A glutamate near the end of a helix juts from an acidic patch on the small ribosomal subunit protein eS19 of Candidatus Nanohaloarchaea, the target of this nanobody. Structures and binding outcomes here are all computed, not measured.

Target sequence: MTTVYDVKAEPLIQEVADNLQEEFEAPEWTKYVKSGSNRDNPPEQEDWYHIRSAAILRKIYTDGPLGVSKLRTIYGSRQDNGHGPEHHGKASGKVIRTALQNLEEADLVETEEGEGRKITDQGKSFLDEKSEKVI

Starting nanobody: DVQLVESGGGVVQPGGSLRLSCVASGYTLPIKSAGWYRQAPGKEREKVAHIGRHLYNRYADSAKGRFTISRDESKNTVYLQMNSLRPEDTAAYYCRAGFRYLKTWYWGQGTLVTVSS

Backbone model:
Amino acid sequence: MTTVYDVKAEPLIQEVADNLQEEFEAPEWTKYVKSGSNRDNPPEQEDWYHIRSAAILRKIYTDGPLGVSKLRTIYGSRQDNGHGPEHHGKASGKVIRTALQNLEEADLVETEEGEGRKITDQGKSFLDEKSEKVI
Amino acid sequence: DVQLVESGGGVVQPGGSLRLSCVASGYTLPIKSAGWYRQAPGKEREKVAHIGRHLYNRYADSAKGRFTISRDESKNTVYLQMNSLRPEDTAAYYCRAGFRYLKTWYWGQGTLVTVSS
């Protein structure tokens, strides 16, 4: 039986993102946010929002329950602008909260009071099924 | 041009039933996912039901047990069966759907549901 732990994260995240595109629309404001570090792709052809949502779903499966604050830290990045010390930046709270809302509306995660979001039975089955597809 | 057209709204007494339809036109592509939303005067629009391709149908707590979302793929149509209607269900009801191979999701124009004596 294949689970999330049996496959590489990147192919799984892409497969899940493709499926999430069929379940909810990316919010309009995502058009005005930088889509990532890949500057050779047109922004309208990259689906960074569903990719981020898929990554969050996978992380909750493996490390959940997780809340907005912890997820902002996990998906934060260092800014390396040359000559200064690096500083860890946190990911946008709006992106994280919106993605969690979409995932919860899809019944892939659910709120656990005081703990954040945890994976649902459907979310676990969904990710395991997609893991089998990408193995 | 994709258009979603809702129908089936009207005036009904409390405890009654209505069936809303949302018909897609303008493209032959299948609906991938759709939802029904409602907005009462002075209120924010809220999602009441959702039907996807691969996940279970989902309902707002206020709709569970009374509303059923379904689809007829041969007619590219989504339905909302509303039973045991209450005055608080009075609202404009809107269909929203996404289509296979399109990134944009579309809203319908709305159909009015009034539940009163």

Numbering is sequential along each chain, not by an antibody scheme. That glutamate is the target's Glu22. Mutations are always in the nanobody, and each mutant is built from and compared with the current lead, initially the starting design.

In CDR2, Leu55 nestles against target Glu23, Leu108, Gln122 and Phe126, while Tyr56 touches Gln122 and hydrogen-bonds to it through its backbone. Should we expect Leu55→Tyr/Tyr56→Arg to boost binding? No, expect a steep decline. No reliable pose emerges. Tyrosine may be too bulky here, though arginine could share the blame.

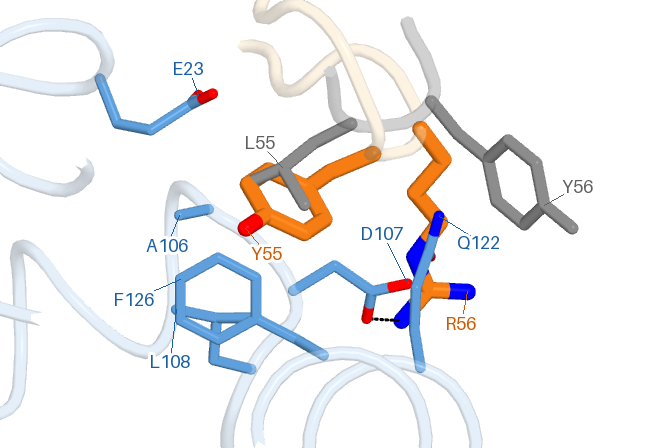
Leu55→Tyr/Tyr56→Arg near target Leu108, Gln122 and Phe126, with old side chains gray, new ones orange and target residues blue. The close-ups each come from a single predicted structure, whose polar contacts are dashed; the description keeps to bonds found in a majority of the models.

Ser33 in CDR1 hydrogen-bonds to the backbone of target Glu22. Arg58 in CDR2 does likewise with Glu105 and touches Ala106. Does Ser33→Asn/Arg58→Gly improve predicted affinity? No, it is far poorer. The pose becomes uncertain, perhaps because two anchors change at once.

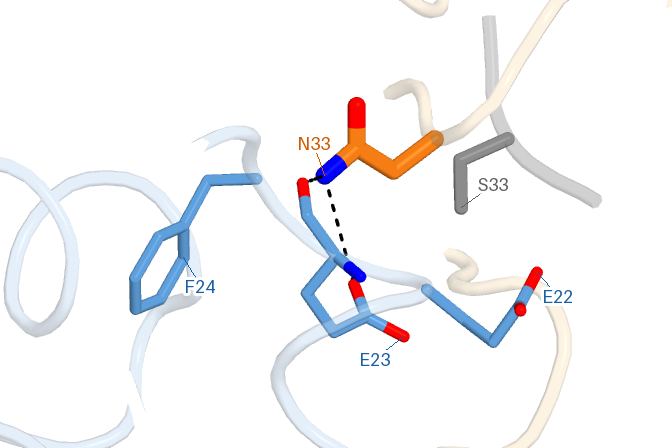
Ser33→Asn beside target Glu22, Glu23 and Phe24.

Does Ser33→Asn alone, altering that same link to target Glu22, damage the interface? Yes, predicted binding suffers. The pose is again uncertain, suggesting that asparagine fits poorly among these neighbors.

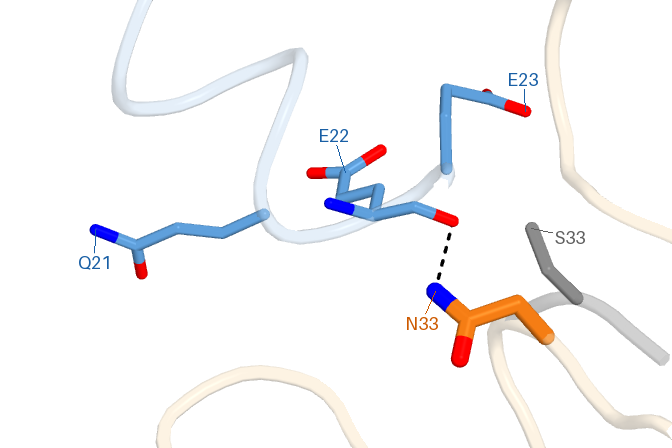
Ser33→Asn beside target Gln21, Glu22 and Glu23.

Gly52 in CDR2 grazes target Glu23. Would Gly52→Leu outcompete the current lead? No, it is predicted to lose badly. No dependable pose appears, probably because a large, greasy side chain crowds the glutamate.

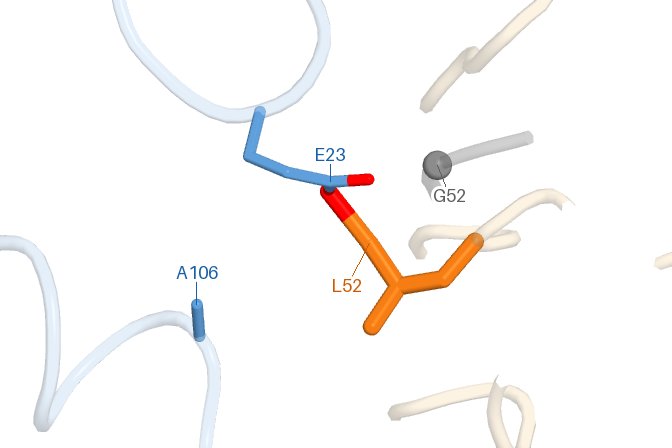
Gly52→Leu near target Glu23 and Ala106.

Ser33 bonds to target Glu22's backbone, and Arg53 in CDR2 forms a salt bridge with its side chain. Is predicted binding worse or better with Ser33→Gly/Arg53→Asn? Better, making this the current lead. Gly33 only brushes Glu22, while Asn53 rests against it and adds a hydrogen bond from its own backbone. Nanobody Lys32 loses a bond to target Gln21, but His50 gains one to Glu22 and Arg58 gains a salt bridge to Glu23. Smaller residues may allow closer seating, though neither mutation can be credited alone.

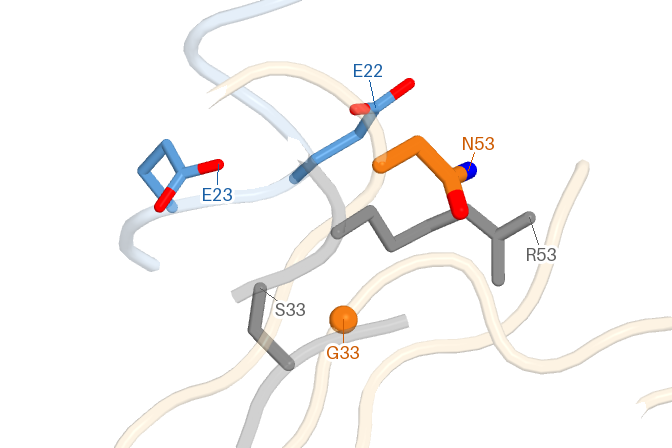
Ser33→Gly/Arg53→Asn beside target Glu22 and Glu23.

His50 in CDR2 hydrogen-bonds to target Glu22 and Glu23, and Arg96 in CDR3 pairs with Glu25. Should we expect His50→Asn/Arg96→Tyr to strengthen binding? No, expect a decline. Asn50 has no stable contact, and Tyr96 replaces the salt bridge with a hydrogen bond. Either loss could outweigh a new bridge between framework Lys47 and target Glu105.

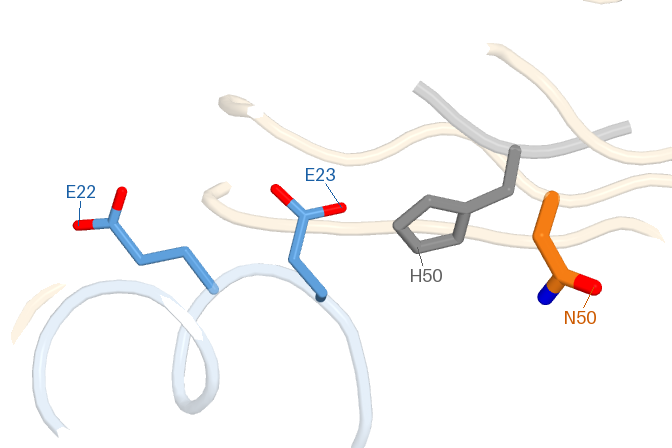
His50→Asn near target Glu22 and Glu23.

Arg58 now links target Glu23, Glu105 and Ala106. Does Arg58→Ser give better predicted affinity? No, much poorer. The nanobody cannot be placed reliably. Serine presumably lacks the reach and charge to span these acidic residues.

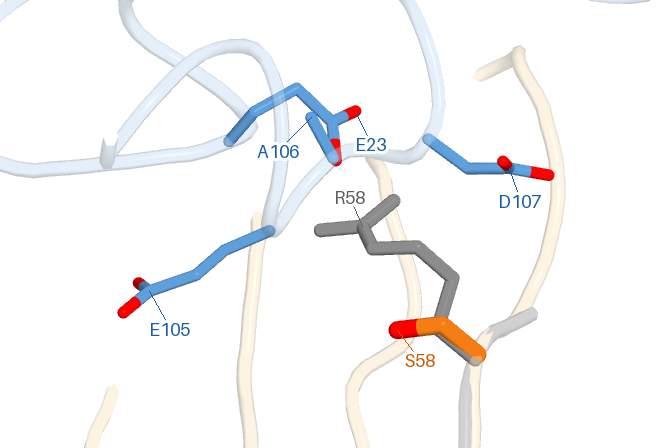
Arg58→Ser laid onto the earlier pose, near target Glu23, Glu105 and Ala106.

Gly52 skims target Glu22 and Glu23, while Arg100 in CDR3, initially paired with Glu22, now has no lasting partner. Does Gly52→Ser/Arg100→Glu harm the interface? No, it likely benefits binding and becomes the current lead. Ser52 touches Glu22 and hydrogen-bonds to Glu23, while Glu100 makes no stable contact. A small hydroxyl fitting where leucine did not is a plausible reason, but it is not tested separately.

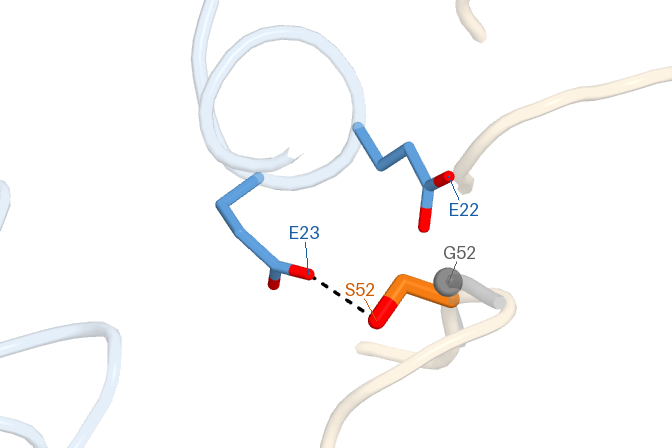
Gly52→Ser beside target Glu22 and Glu23.

Asn57 in CDR2 has no consistent target contact. Would Asn57→Asp outcompete the current lead? Plausibly not; they are predicted to be evenly matched, so Asn57 stays. Aspartate also finds no partner, and its charge is probably too distant to matter.

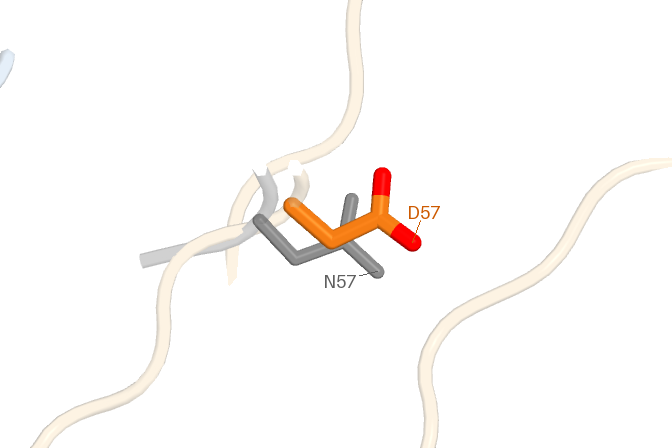
Asn57→Asp, with no target residue close enough to draw.

His50 holds target Glu22 and Glu23, and Leu55 lies against Leu108 and Phe126. Is predicted binding worse or better with His50→Lys/Leu55→Lys? Far worse. No trustworthy pose remains. Even at an acidic site, placing a charge against hydrophobic residues may be costly, as may losing the histidine.

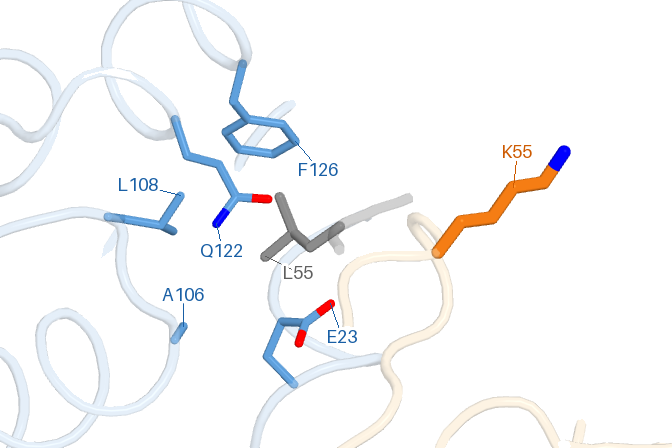
Leu55→Lys laid onto the earlier pose, near target Leu108, Gln122 and Phe126.

Lys32 in CDR1 leans on target Gln21 and Glu22, and Tyr56 still holds Gln122. Should we expect Lys32→Thr/Tyr56→Phe to boost binding? No, expect a decline. Phe56 preserves the tyrosine's contacts, but Thr32 reaches only Glu22. Trp105 in CDR3 also loses its touch on target Glu23 and its backbone bond to Glu25. A small shift in seating could be responsible, caused by either mutation.

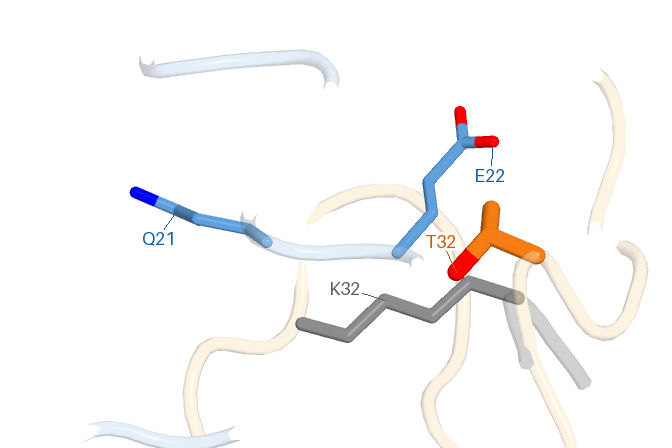
Lys32→Thr beside target Gln21 and Glu22.

Leu55 covers target Leu108 and Phe126, while Arg58 ties Glu23 to Glu105. Does the conservative Leu55→Val/Arg58→Lys improve predicted affinity? No, it is far poorer. The pose becomes unreliable. Valine may fall short of the hydrophobic patch, or lysine may lack arginine's ability to bond in several directions.

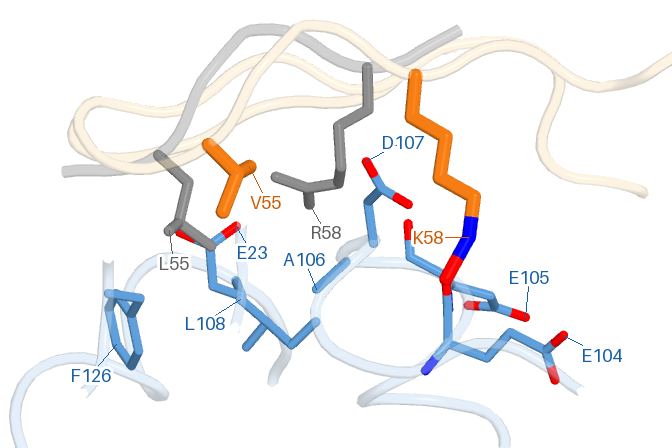
Leu55→Val/Arg58→Lys near target Glu23, Glu105, Leu108 and Phe126.

Gly33 makes only glancing contact with target Glu22. Does Gly33→Asn damage the interface? No, it likely benefits binding and becomes the current lead. Asn33 settles against Glu22. Nanobody His54 gains a hydrogen bond to target Lys130 and Arg58 engages Glu23 and Glu105 more fully, although Lys32 leaves Gln21. Asparagine here was unfavorable in the starting design, so the intervening changes, perhaps the removal of bulky Arg53, seem to have made room.

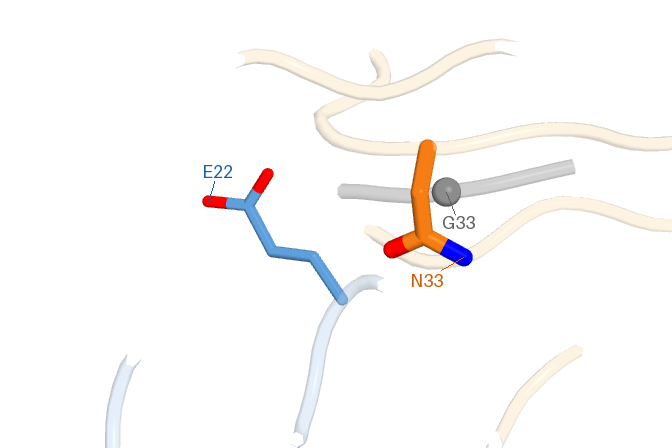
Gly33→Asn beside target Glu22.

Tyr56 retains its contact and backbone hydrogen bond with target Gln122. Would Tyr56→Pro outcompete the current lead? Yes, it is predicted to, and it takes over. Pro56 still touches Gln122, but the hydrogen bond disappears, as does one from Arg58 to target Glu23's backbone. The contacts do not explain the gain; proline may stiffen CDR2 in a useful shape.

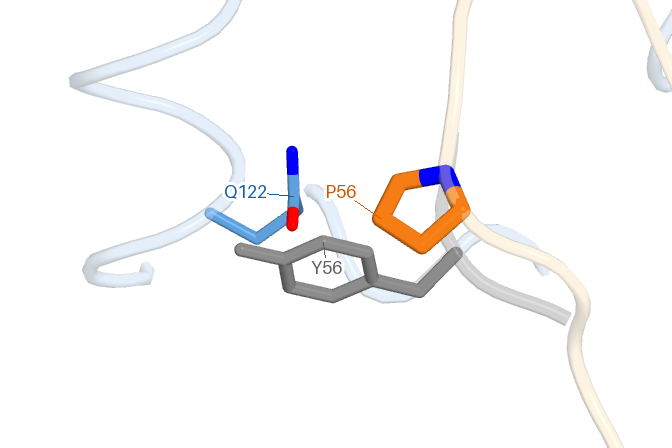
Tyr56→Pro beside target Gln122.

Ser52 hydrogen-bonds to target Glu23, while His54 in CDR2 touches Asn19 and bonds to Glu22 and Lys130. Is predicted binding worse or better with Ser52→Gly/His54→Tyr? Far worse. Gly52 merely grazes the glutamates, Tyr54 touches Asn19 and Glu22 without either hydrogen bond, and Arg58 loses a salt bridge to target Glu105. The thinner polar network probably accounts for the drop.

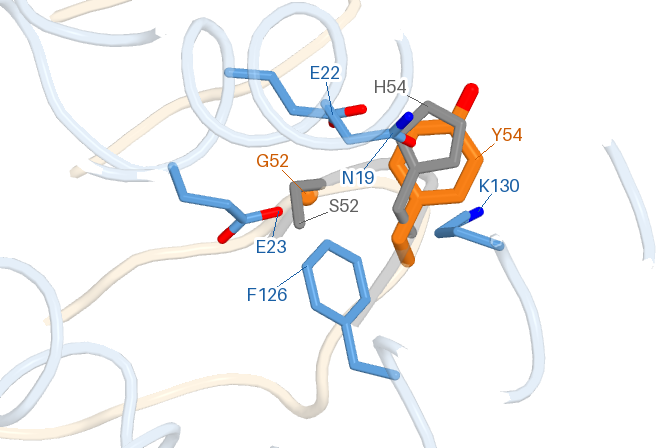
Ser52→Gly/His54→Tyr near target Asn19, Glu22, Glu23 and Lys130.

The best design carries Ser33→Asn/Gly52→Ser/Arg53→Asn/Tyr56→Pro/Arg100→Glu. It has a confidently modelled interface and is predicted to bind far better than the start.

Final nanobody: DVQLVESGGGVVQPGGSLRLSCVASGYTLPIKNAGWYRQAPGKEREKVAHISNHLPNRYADSAKGRFTISRDESKNTVYLQMNSLRPEDTAAYYCRAGFEYLKTWYWGQGTLVTVSS

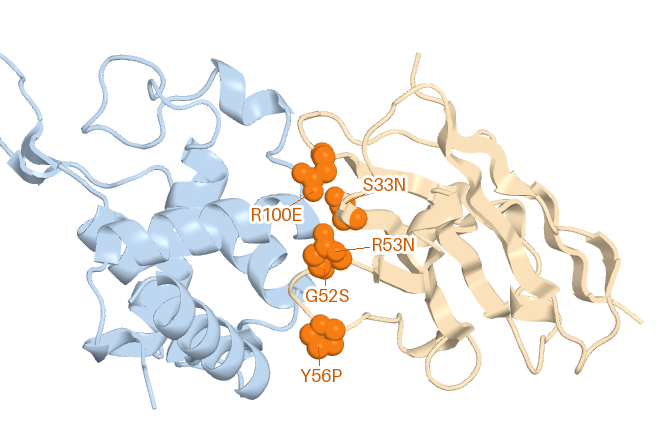
The final complex, with the target pale blue, the nanobody pale orange and changed side chains as orange spheres.

What does this target want? The predictions favor compact polar side chains around its Glu22 and Glu23, supplied by the nanobody's His50, Ser52, Asn53 and His54, with Asn33 helping only once its surroundings have changed. They favor long, charged Arg58 spanning target Glu23 and Glu105, hydrophobic Leu55 against Leu108 and Phe126, and rigid Pro56 beside Gln122. At the rim, nanobody Lys47, Arg96 and Lys103 pair with target Glu105, Glu25 and Glu46, respectively, while Trp105 covers Phe24.

The predictions argue against leucine at nanobody position 52 and against shortening Arg58. Every replacement of His50, His54 or Leu55 also fares worse, though always alongside another mutation. Positive charge appears useful where it meets a well-placed partner, but the target's acidity alone is no reason to add more.